Editing an antibody Fv against a TonB C-terminal domain-containing protein

The starting design was an antibody Fv that sat against a TonB C-terminal domain-containing protein, mostly through its three heavy-chain CDRs. All structures and effects of edits described here were computed, not measured.

Target sequence: MTKVRFGSPFVMTACLLAACSTRTTLKPNPQPRTSYEMLVPKGTPSYVLTPGETAVKPEPDRQVAPIYPPSLVRPGAASVIVVARLVMDKGGRVTAVYPVSNTDKGPDHALFEAAVVQAAMQWAFTPLWMEKPESDGTYELTSKPFSLWYAFHFKVVDGKPIVETIKR

Starting design: VH: EVQLVESGAEVKKPGSSVKVSCKASGGTFSIQYFSWVRQAPGQGLEWMGRILPISGGTRYAQKFQGRVTITADESTSTAYMELSSLRSEDTAVYYCARRLPGRSSRILIYWGQGTTVTVSS VL: QSALTQPASVSGSLGQSVTISCTGTSSDIGGGYGVSWYQQHPGKAPNLMIYDTTRPSGVSNRFSGSKSGNTASLTISGLQAEDEADYYCSSTVEGYTYVFGGGTKLTVL

Backbone model:
């Protein structure tokens, strides 16, 4: 066996070509998949509207995806869902995130919950406006703090972790 | 009645900055979005960015990202737009504008009188 | 971000009707947050004429707005000399951000 000479062009070329060919023809790079679904609020505080007053539904203004905990990435890892209540101030900024402690997966669930808190604390919404029309075509406008429920879905696809948010 | 009154005209040199103010009257300043829109001579309207005063939350058009800063002072009910690294093509009228409240009324209905900024050497 | 597309100019005679088009995408006009129309006379701030398909109080009933697919239209009937102005369409996109059309100069003959 010609031990391919030390730095022989033929040996280096052959090894490099084989290695490069093997590496360059493999996997597509899967994309993170994010879905957002606001849960229909039962038990969400309802503000009493004065006559003529209407409420304007808050909308997402900034959303940052949670980071899949790196220490938990494994081929075939089961999907994890974290449900959390997001608390917003009058400006629609998230001021608190309360994950629901709930999983069949034991202590690792706390890592997913922490990832949700880290991300969702960076979220913001348009305010919950309370509007009353005025005779000049303007609206008298106030805003209120509010809460919303979100579901976050963590998956591993083709050996890559993904995080999806699902409004529940 | 809502009114938006802008600061006076300015003449600036290339490379400098300008800061335009927009004083709002009315009781709802903190919870309304304020936009800045410019118009170069003979050209169309160009949205620059907006702020929500109560949160300080801003969005900027990509063209102005890195050069524009929009701020608000709730205590004086005044929004500000600062444009840096001025060039001659920044010569324009700068409007502040405020939306009509509500989802169906995201439309800019109240406009300041405009501030003329001239950039010349 | 695609601008909304308007014709550069339109013209019409006194008493006639004109229509100004504004074409965008399904995310701004077709399924979006509504389209507004502004009239601007020289040296003046823009003035809202139509939001979505609604005419604000105080705007002449000669102005009407419509939408079909990804195209919004402003129709001005019974043209008068004072209607000669620039007209801009605008759409709100996500996050209370805005896009404007390039504007249409209306000439009244």
């Amino acid at each position: 066996m010609t031990k391919v000479r030390f730095g022989s062009p033929f040996v280096m070329t052959a090894c490099l070509l084989a290695a490069c060919s093997t590496r360059t023809t493999l996997k597509p790079n899967p994309q993170p998949r994010t879905s957002y679904e606001m849960l229909v609020p039962k038990g969400t505080p309802s503000y009493v509207l004065t006559p003529g007053e209407t409420a304007v539904k808050p909308e997402p203004d900034r959303q940052v995806a949670p980071i899949y905990p790196p220490s938990l990435v494994r081929p075939g890892a089961a999907s994890v869902i974290v449900v959390a209540r997001l608390v917003m101030d009058k400006g629609g900024r998230v001021t608190a995130v309360y994950p629901v402690s709930n999983t069949d997966k034991g202590p690792d669930h706390a890592l997913f919950e922490a990832a949700v808190v880290q991300a969702a604390m960076q979220w913001a919404f348009t305010p919950l406006w309370m509007e009353k029309p005025e005779s000049d075509g303007t609206y008298e406008l106030t805003s209120k703090p509010f809460s919303l429920w979100y579901a976050f879905h963590f998956k591993v696809v083709d050996g890559k972790p993904i995080v999806e948010t699902i409004k529940r | 009645e809502v009114q938006l009154v802008e600061s006076g005209a300015e003449v600036k040199k290339p490379g400098s900055s300008v800061k335009v103010s927009c004083k709002a009257s009315g009781g709802t300043f903190s919870i309304q979005y304020f936009s800045w829109v410019r118009q170069a001579p003979g050209q169309g309207l160009e949205w620059m960015g907006r702020i929500l005063p109560i949160s300080g939350g801003t969005r900027y058009a990509q063209k102005f990202q890195g050069r524009v800063t929009i701020t608000a002072d709730e205590s004086t009910s005044t929004a500000y737009m600062e444009l840096s690294s001025l060039r001659s093509e920044d010569t324009a009228v700068y409007y502040c504008a405020r939306r009509l409240p509500g989802r169906s009324s995201r439309i800019l209905i109240y406009w300041g009188q405009g501030t003329t900024v001239t950039v010349s050497s | 971000q695609s601008a909304l597309t308007q014709p550069a100019s339109v013209s019409g005679s006194l008493g006639q009707s004109v229509t100004i088009s504004c074409t965008g995408t399904s995310s701004d006009i077709g399924g979006g947050y509504g389209v507004s129309w502004y009239q601007q006379h020289p040296g003046k701030a823009p003035n809202l004429m139509i939001y979505d398909t609604t005419r604000p109080s105080g705007v002449s009933n000669r102005f009407s707005g419509s939408k079909s697919g990804n195209t919004a239209s402003l129709t001005i009937s019974g043209l008068q000399a004072e209607d000669e102005a620039d007209y801009y369409c605008s759409s709100t996109v996500e996050g209370y951000t805005y896009v404007f059309g390039g504007g249409t100069k209306l000439t009244v003959l």

Numbering is sequential along each chain, and residues without a heavy-chain or light-chain label belong to the target. Trp129 lay at the center of the site, contacted by heavy-chain Ile31, Tyr33 and Arg99 and light-chain Tyr96. Heavy-chain Arg50 and Arg59 formed salt bridges with target Asp61, as did heavy-chain Arg106 with Glu59, while CDR-H2 rested on the loop from Lys90 to Arg93. Each trial was built on, and compared with, the best design so far, called the parent sequence.

Trial 1 made light-chain Tyr96Leu in CDR-L3, replacing a ring that lay against Thr126 and Trp129. Binding-wise, the variant was predicted to be severely impaired. No reliable pose emerged, suggesting that leucine could not reproduce the ring's broad contact.

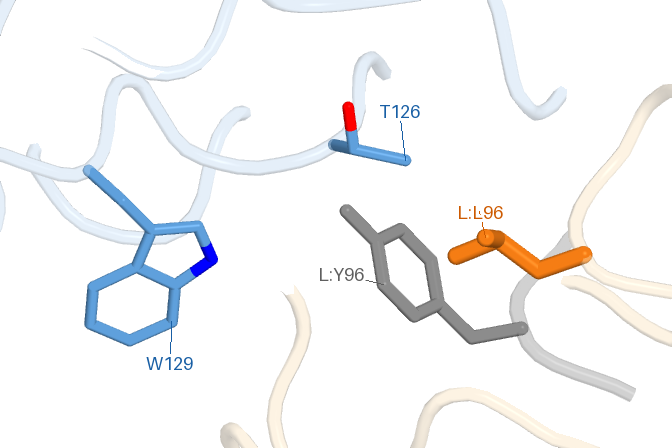
Light-chain Tyr96Leu is shown with the old side chain gray, the new one orange, and target Thr126 and Trp129 blue. In every panel, a dashed line is a polar contact in that particular model; the text goes by what most predictions agree on, which may be fewer bonds.

Trial 2 made heavy-chain Ser55Asp in CDR-H2, where serine touched Arg93 and made a backbone hydrogen bond to it. The variant was predicted to engage the target more strongly than the parent sequence, and replaced it. Aspartate only grazed Gly91 and Arg93, with no salt bridge, but heavy-chain Tyr33 gained packing against Thr126 and Pro127. The benefit may therefore have been indirect.

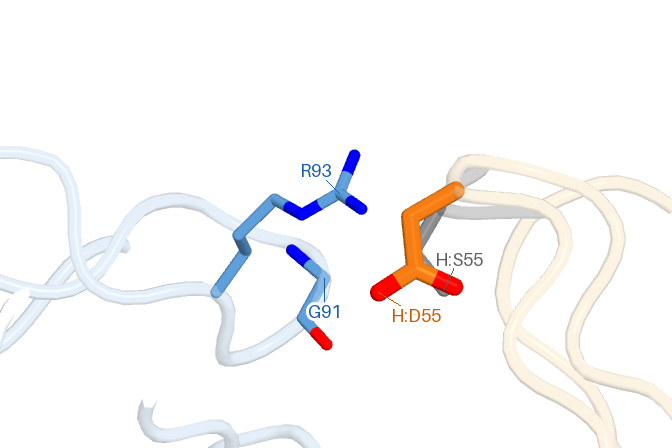
Heavy-chain Ser55Asp is shown with target Gly91 and Arg93.

Trial 3 combined heavy-chain Ile31Asp, Pro101Ile and Gly102Ser with light-chain Thr97Ile. The isoleucine had contacted Trp129 and Leu141 through Ser143, the proline Tyr139, and the glycine backbone Glu131, while the threonine had no steady partner. My read of the prediction was a large loss in affinity. No clear pose remained. Putting charge against a hydrophobic patch was one plausible cause, though no edit was isolated.

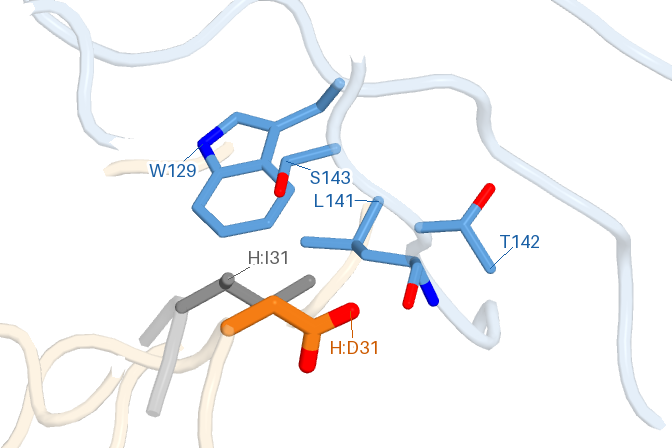
Heavy-chain Ile31Asp is shown with target Trp129, Leu141, Thr142 and Ser143.

Trial 4 combined heavy-chain Ile31Val, Tyr33Ala and Asp55Thr with light-chain Tyr98Ser. The first two sites, in CDR-H1, touched Trp129 and its neighbors, the aspartate brushed Gly91 and Arg93, and the light-chain tyrosine lacked steady contact. With these edits, the target was expected to find the Fv a much looser partner. Its placement became uncertain, perhaps because packing around Trp129 was stripped away.

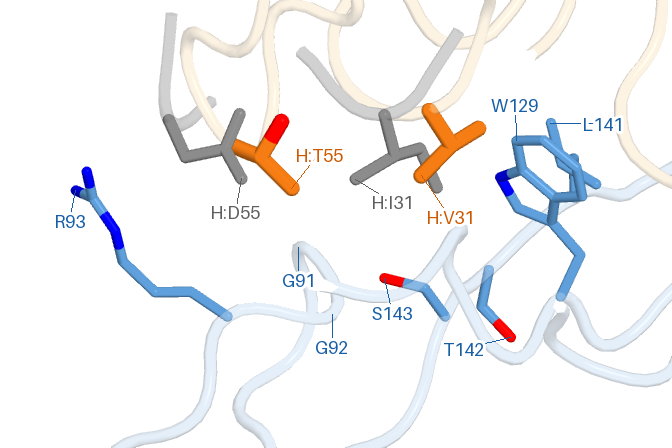
Heavy-chain Ile31Val and Asp55Thr are overlaid on the earlier pose, with target Gly91, Arg93, Trp129 and Leu141.

Trial 5 made heavy-chain Ile54Leu, Asp55Gly, Gly102Thr and Arg103Lys. The two CDR-H2 residues had skimmed the Lys90 loop. In CDR-H3, the glycine backbone had bonded to Glu131 and the arginine had brushed Tyr139. Grafting these edits on improved the predicted grip, and all four were carried forward. Leucine settled against Lys90 and Gly91 and lysine against Tyr139, while threonine lacked the Glu131 bond. Closer packing may have helped, but this trial could not apportion credit.

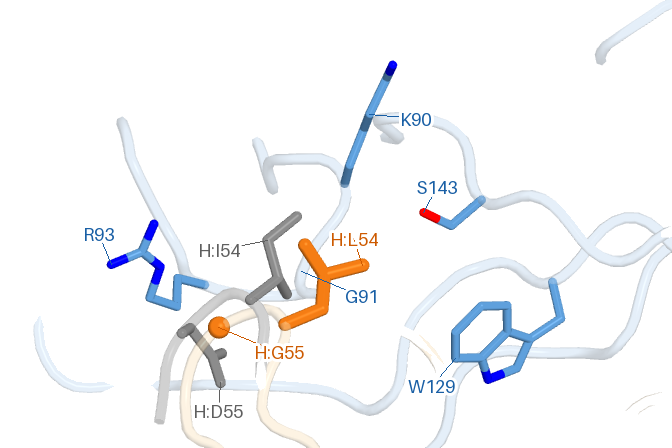
Heavy-chain Ile54Leu and Asp55Gly are shown with target Lys90, Gly91 and Arg93.

Trial 6 made heavy-chain Leu54Asn, changing the residue against Lys90 and Gly91. Introducing it sharply decreased predicted affinity. The pose shifted and asparagine kept only Gly91, suggesting that an amide suited the hydrocarbon stem of Lys90 poorly.

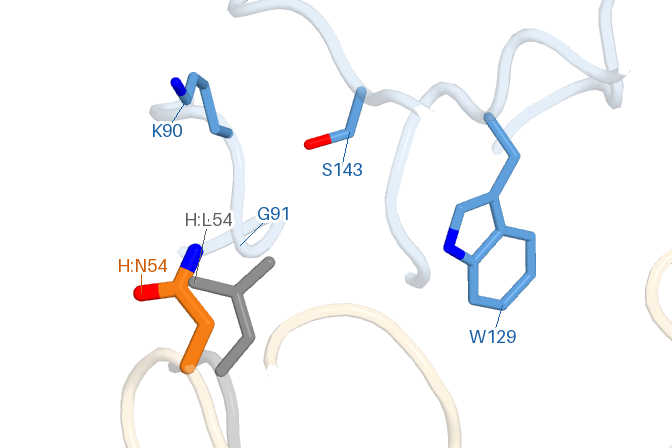
Heavy-chain Leu54Asn is shown with target Lys90 and Gly91.

Trial 7 combined heavy-chain Arg59Gln, Pro101Glu and Arg106Asn with light-chain Glu94Tyr. The arginines had paired with Asp61 and Glu59, the proline had touched Leu141, and the light-chain glutamate had grazed target Glu59. Binding-wise, the variant was modelled as badly impaired. It had no dependable pose, plausibly because two salt bridges were removed together.

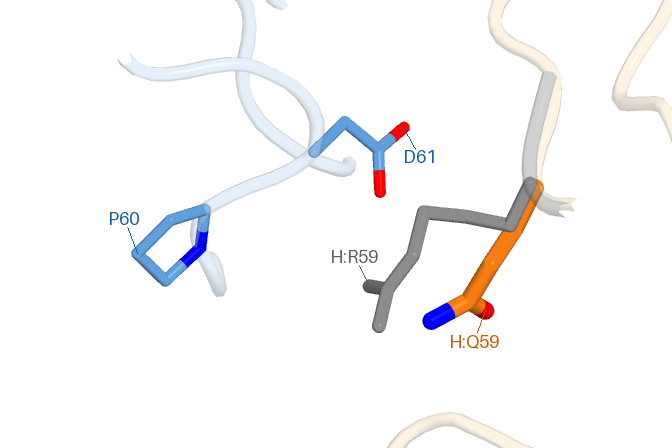
Heavy-chain Arg59Gln is overlaid on the earlier pose, with target Pro60 and Asp61.

Trial 8 combined heavy-chain Gly55Leu, Arg59Tyr and Arg99Lys with light-chain Tyr96Phe. In order, the old residues had skimmed Gly91 and Arg93, paired with Asp61, leaned on Trp129, and both packed against and hydrogen-bonded to Trp129. The variant was predicted to engage far less strongly than the parent sequence. It could not be placed reliably. Losing the charge facing Asp61 or the tyrosine hydroxyl could each have contributed.

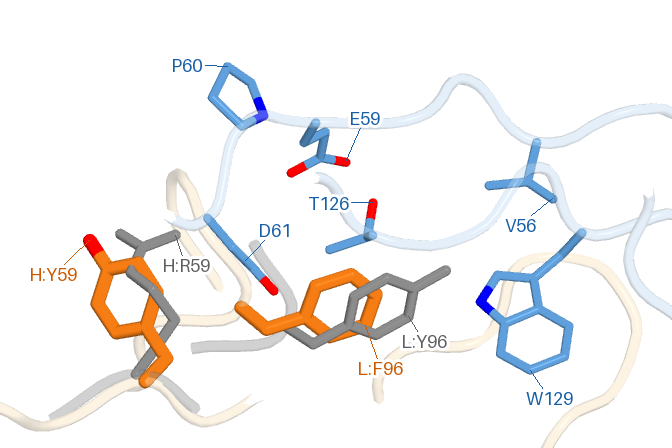
Light-chain Tyr96Phe and heavy-chain Arg59Tyr are overlaid on the earlier pose, with target Asp61, Thr126 and Trp129.

Trial 9 made heavy-chain Leu52Trp in CDR-H2, where leucine nestled against Pro127 and Trp129. I read this one as a large predicted loss in affinity. No convincing pose survived, probably because the indole was too bulky for that space.

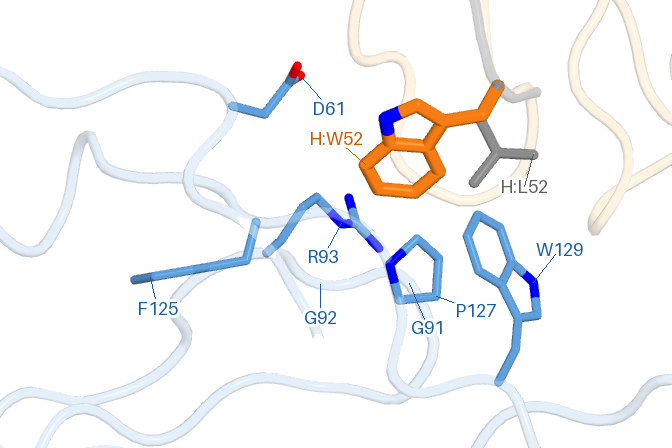
Heavy-chain Leu52Trp is shown with target Pro127 and Trp129.

Trial 10 combined heavy-chain Ile31Leu, Tyr33Ala and Gly55Thr with light-chain Val93Ala. The isoleucine and tyrosine had touched Trp129, the glycine had skimmed Gly91 and Arg93, and the valine had no steady partner. So engineered, the Fv was expected to be a far looser partner. Leucine reached Leu141 and Thr142, and threonine pressed on Gly91 and Arg93, but neither alanine held a contact. Heavy-chain Leu52 also lost Pro127 and Trp129, so thinner central packing may have outweighed the additions.

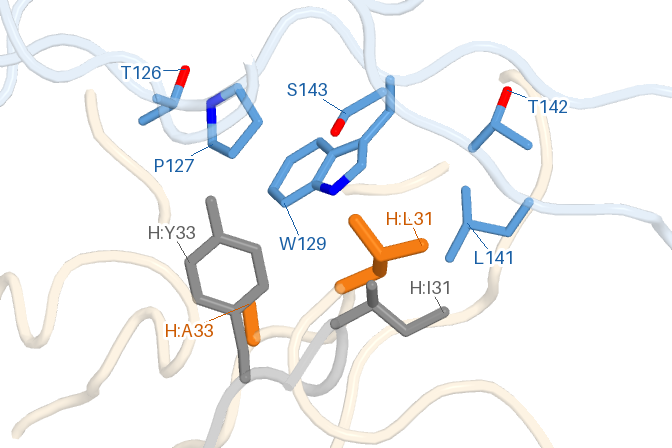
Heavy-chain Ile31Leu and Tyr33Ala are shown with target Pro127, Trp129, Leu141 and Thr142.

Trial 11 made light-chain Tyr96Gly, removing the side chain that met Thr126 and Trp129. Grafting it onto the parent sequence greatly loosened the modelled grip. Glycine made no lasting contact, and heavy-chain Tyr33 lost Trp129 too, suggesting that the missing ring had helped organize its surroundings.

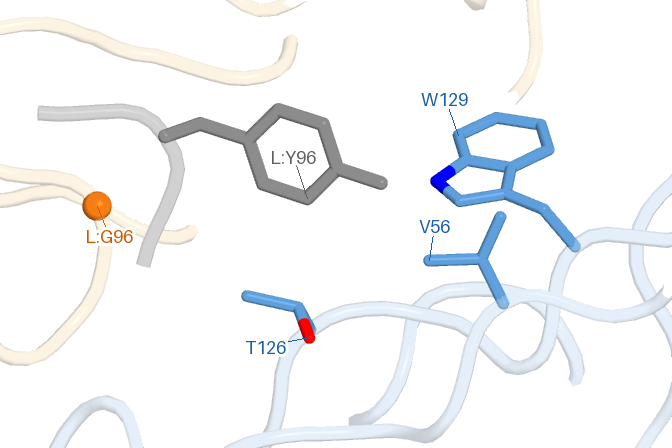
Light-chain Tyr96Gly is shown with target Val56, Thr126 and Trp129.

Trial 12 made heavy-chain Arg99Ile in CDR-H3, where arginine lay against Trp129. Introducing it decreased predicted affinity. Isoleucine held no steady contact, probably for lack of reach.

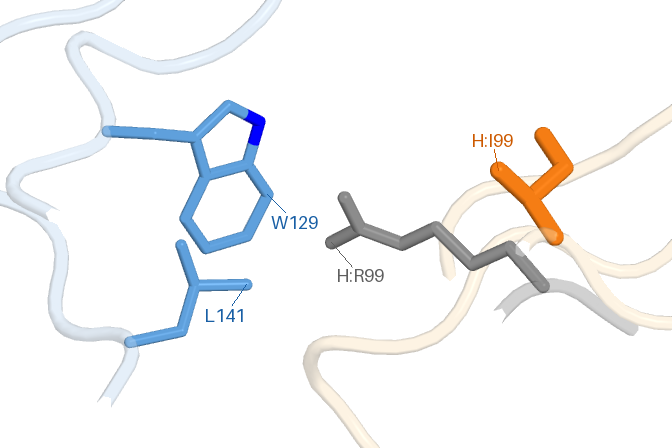
Heavy-chain Arg99Ile is shown with target Trp129 and Leu141.

Trial 13 combined heavy-chain Leu54Tyr, Arg99Ala and Ser105Arg with light-chain Tyr96Ile. The leucine had touched Lys90 and Gly91, the serine had hydrogen-bonded to Glu131, and the other two had contacted Trp129. Predicted binding was impaired. In a shifted pose, the new tyrosine added Asp89 and the new arginine met Trp129, which alanine and isoleucine both missed. That replacement contact may have compensated only partly.

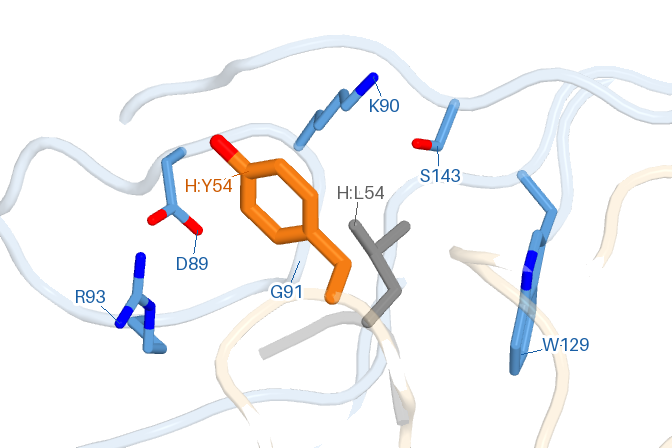
Heavy-chain Leu54Tyr is shown with target Asp89, Lys90 and Gly91.

Trial 14 made heavy-chain Leu54Phe at the contact with Lys90 and Gly91. The variant was predicted to engage about as strongly as the parent sequence, which was retained. Phenylalanine kept both contacts and added Asp89, but heavy-chain Leu52 lost Trp129, possibly offsetting the gain.

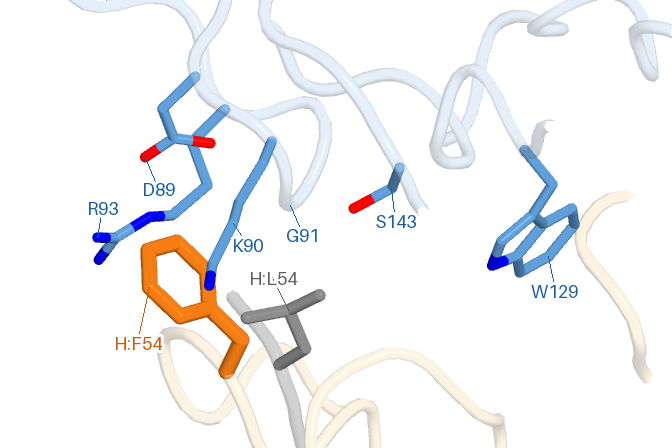
Heavy-chain Leu54Phe is shown with target Asp89, Lys90 and Gly91.

Trial 15 made heavy-chain Leu54Ile, restoring the starting residue where leucine met Lys90 and Gly91. My read of the prediction was a loss in affinity. Isoleucine retained only Gly91, perhaps because branching near the backbone limited its reach. This suggested that leucine had contributed in trial 5.

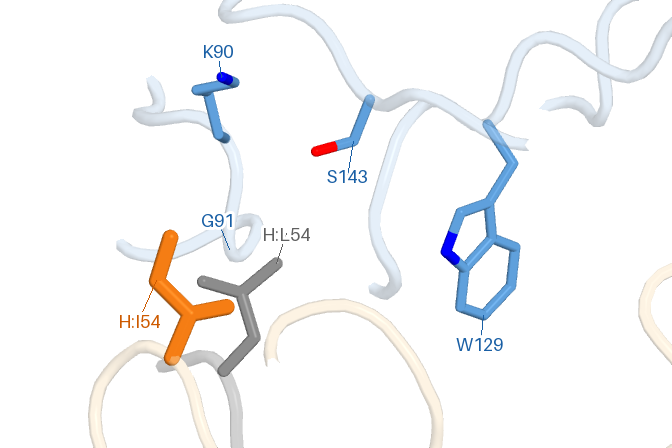
Heavy-chain Leu54Ile is shown with target Lys90 and Gly91.

Trial 16 made heavy-chain Gly55Glu, where glycine lightly touched Gly91 and Arg93. With this edit, the target was expected to find the Fv a much looser partner. Yet glutamate packed against both and formed a salt bridge with Arg93, so the contacts did not explain the result.

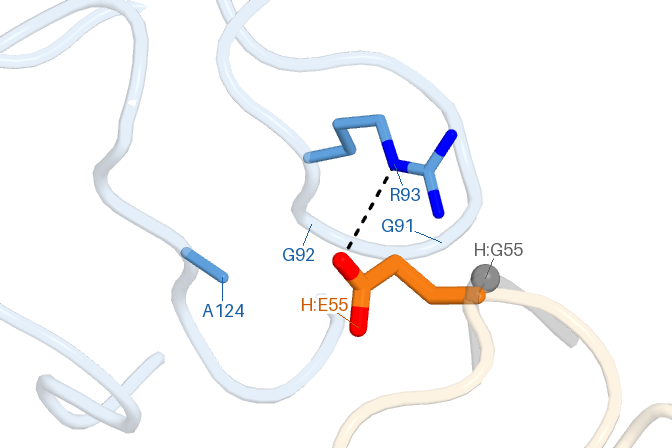
Heavy-chain Gly55Glu is shown with target Gly91 and Arg93.

Trial 17 made heavy-chain Lys103Arg, restoring the starting residue where lysine rested on Tyr139. Introducing it increased predicted affinity, and it was kept. Arginine held Tyr139 and added packing and a salt bridge with Glu131, probably because its broad guanidinium group could serve both neighbors.

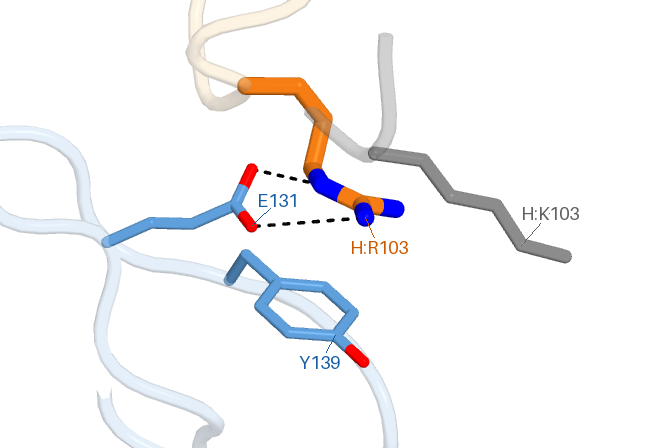
Heavy-chain Lys103Arg is shown with target Glu131 and Tyr139, with the old binder overlaid on the new pose.

The trial 17 variant was the best overall, with a confidently modelled interface and far better predicted binding than the start. Its net edits were heavy-chain Ile54Leu, Ser55Gly and Gly102Thr.

Final design: VH: EVQLVESGAEVKKPGSSVKVSCKASGGTFSIQYFSWVRQAPGQGLEWMGRILPLGGGTRYAQKFQGRVTITADESTSTAYMELSSLRSEDTAVYYCARRLPTRSSRILIYWGQGTTVTVSS VL: QSALTQPASVSGSLGQSVTISCTGTSSDIGGGYGVSWYQQHPGKAPNLMIYDTTRPSGVSNRFSGSKSGNTASLTISGLQAEDEADYYCSSTVEGYTYVFGGGTKLTVL

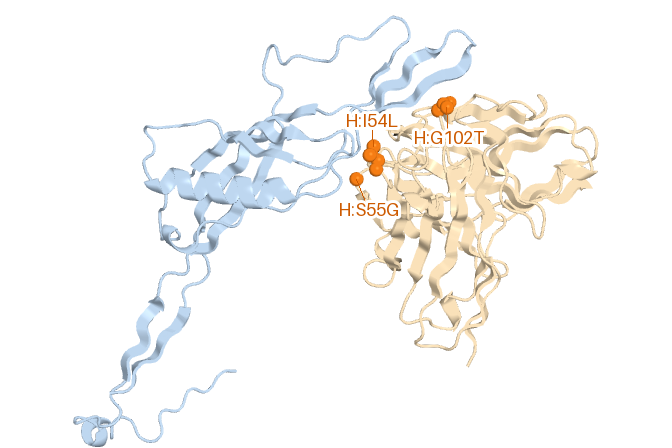
The final complex is shown with the target pale blue, the binder pale orange, and side chains differing from the start as orange spheres.

Overall, the predictions favored keeping target Trp129 surrounded by light-chain Tyr96 and heavy-chain Leu52 and Arg99, which supplied an aromatic ring, a medium-sized hydrophobe and a long side chain. Heavy-chain Ile31 and Tyr33 completed that enclosure, though they were only changed alongside other residues. They also favored arginines facing the target's acidic residues, most directly heavy-chain Arg103 at Glu131, with less direct support for those at Glu59 and Asp61.

Against the Lys90 loop, the predictions preferred leucine or phenylalanine at heavy-chain position 54 and a compact residue, such as glycine, at heavy-chain position 55. They argued against asparagine or isoleucine at the former, glutamate at the latter despite its salt bridge, and either crowding or hollowing out the packing around Trp129.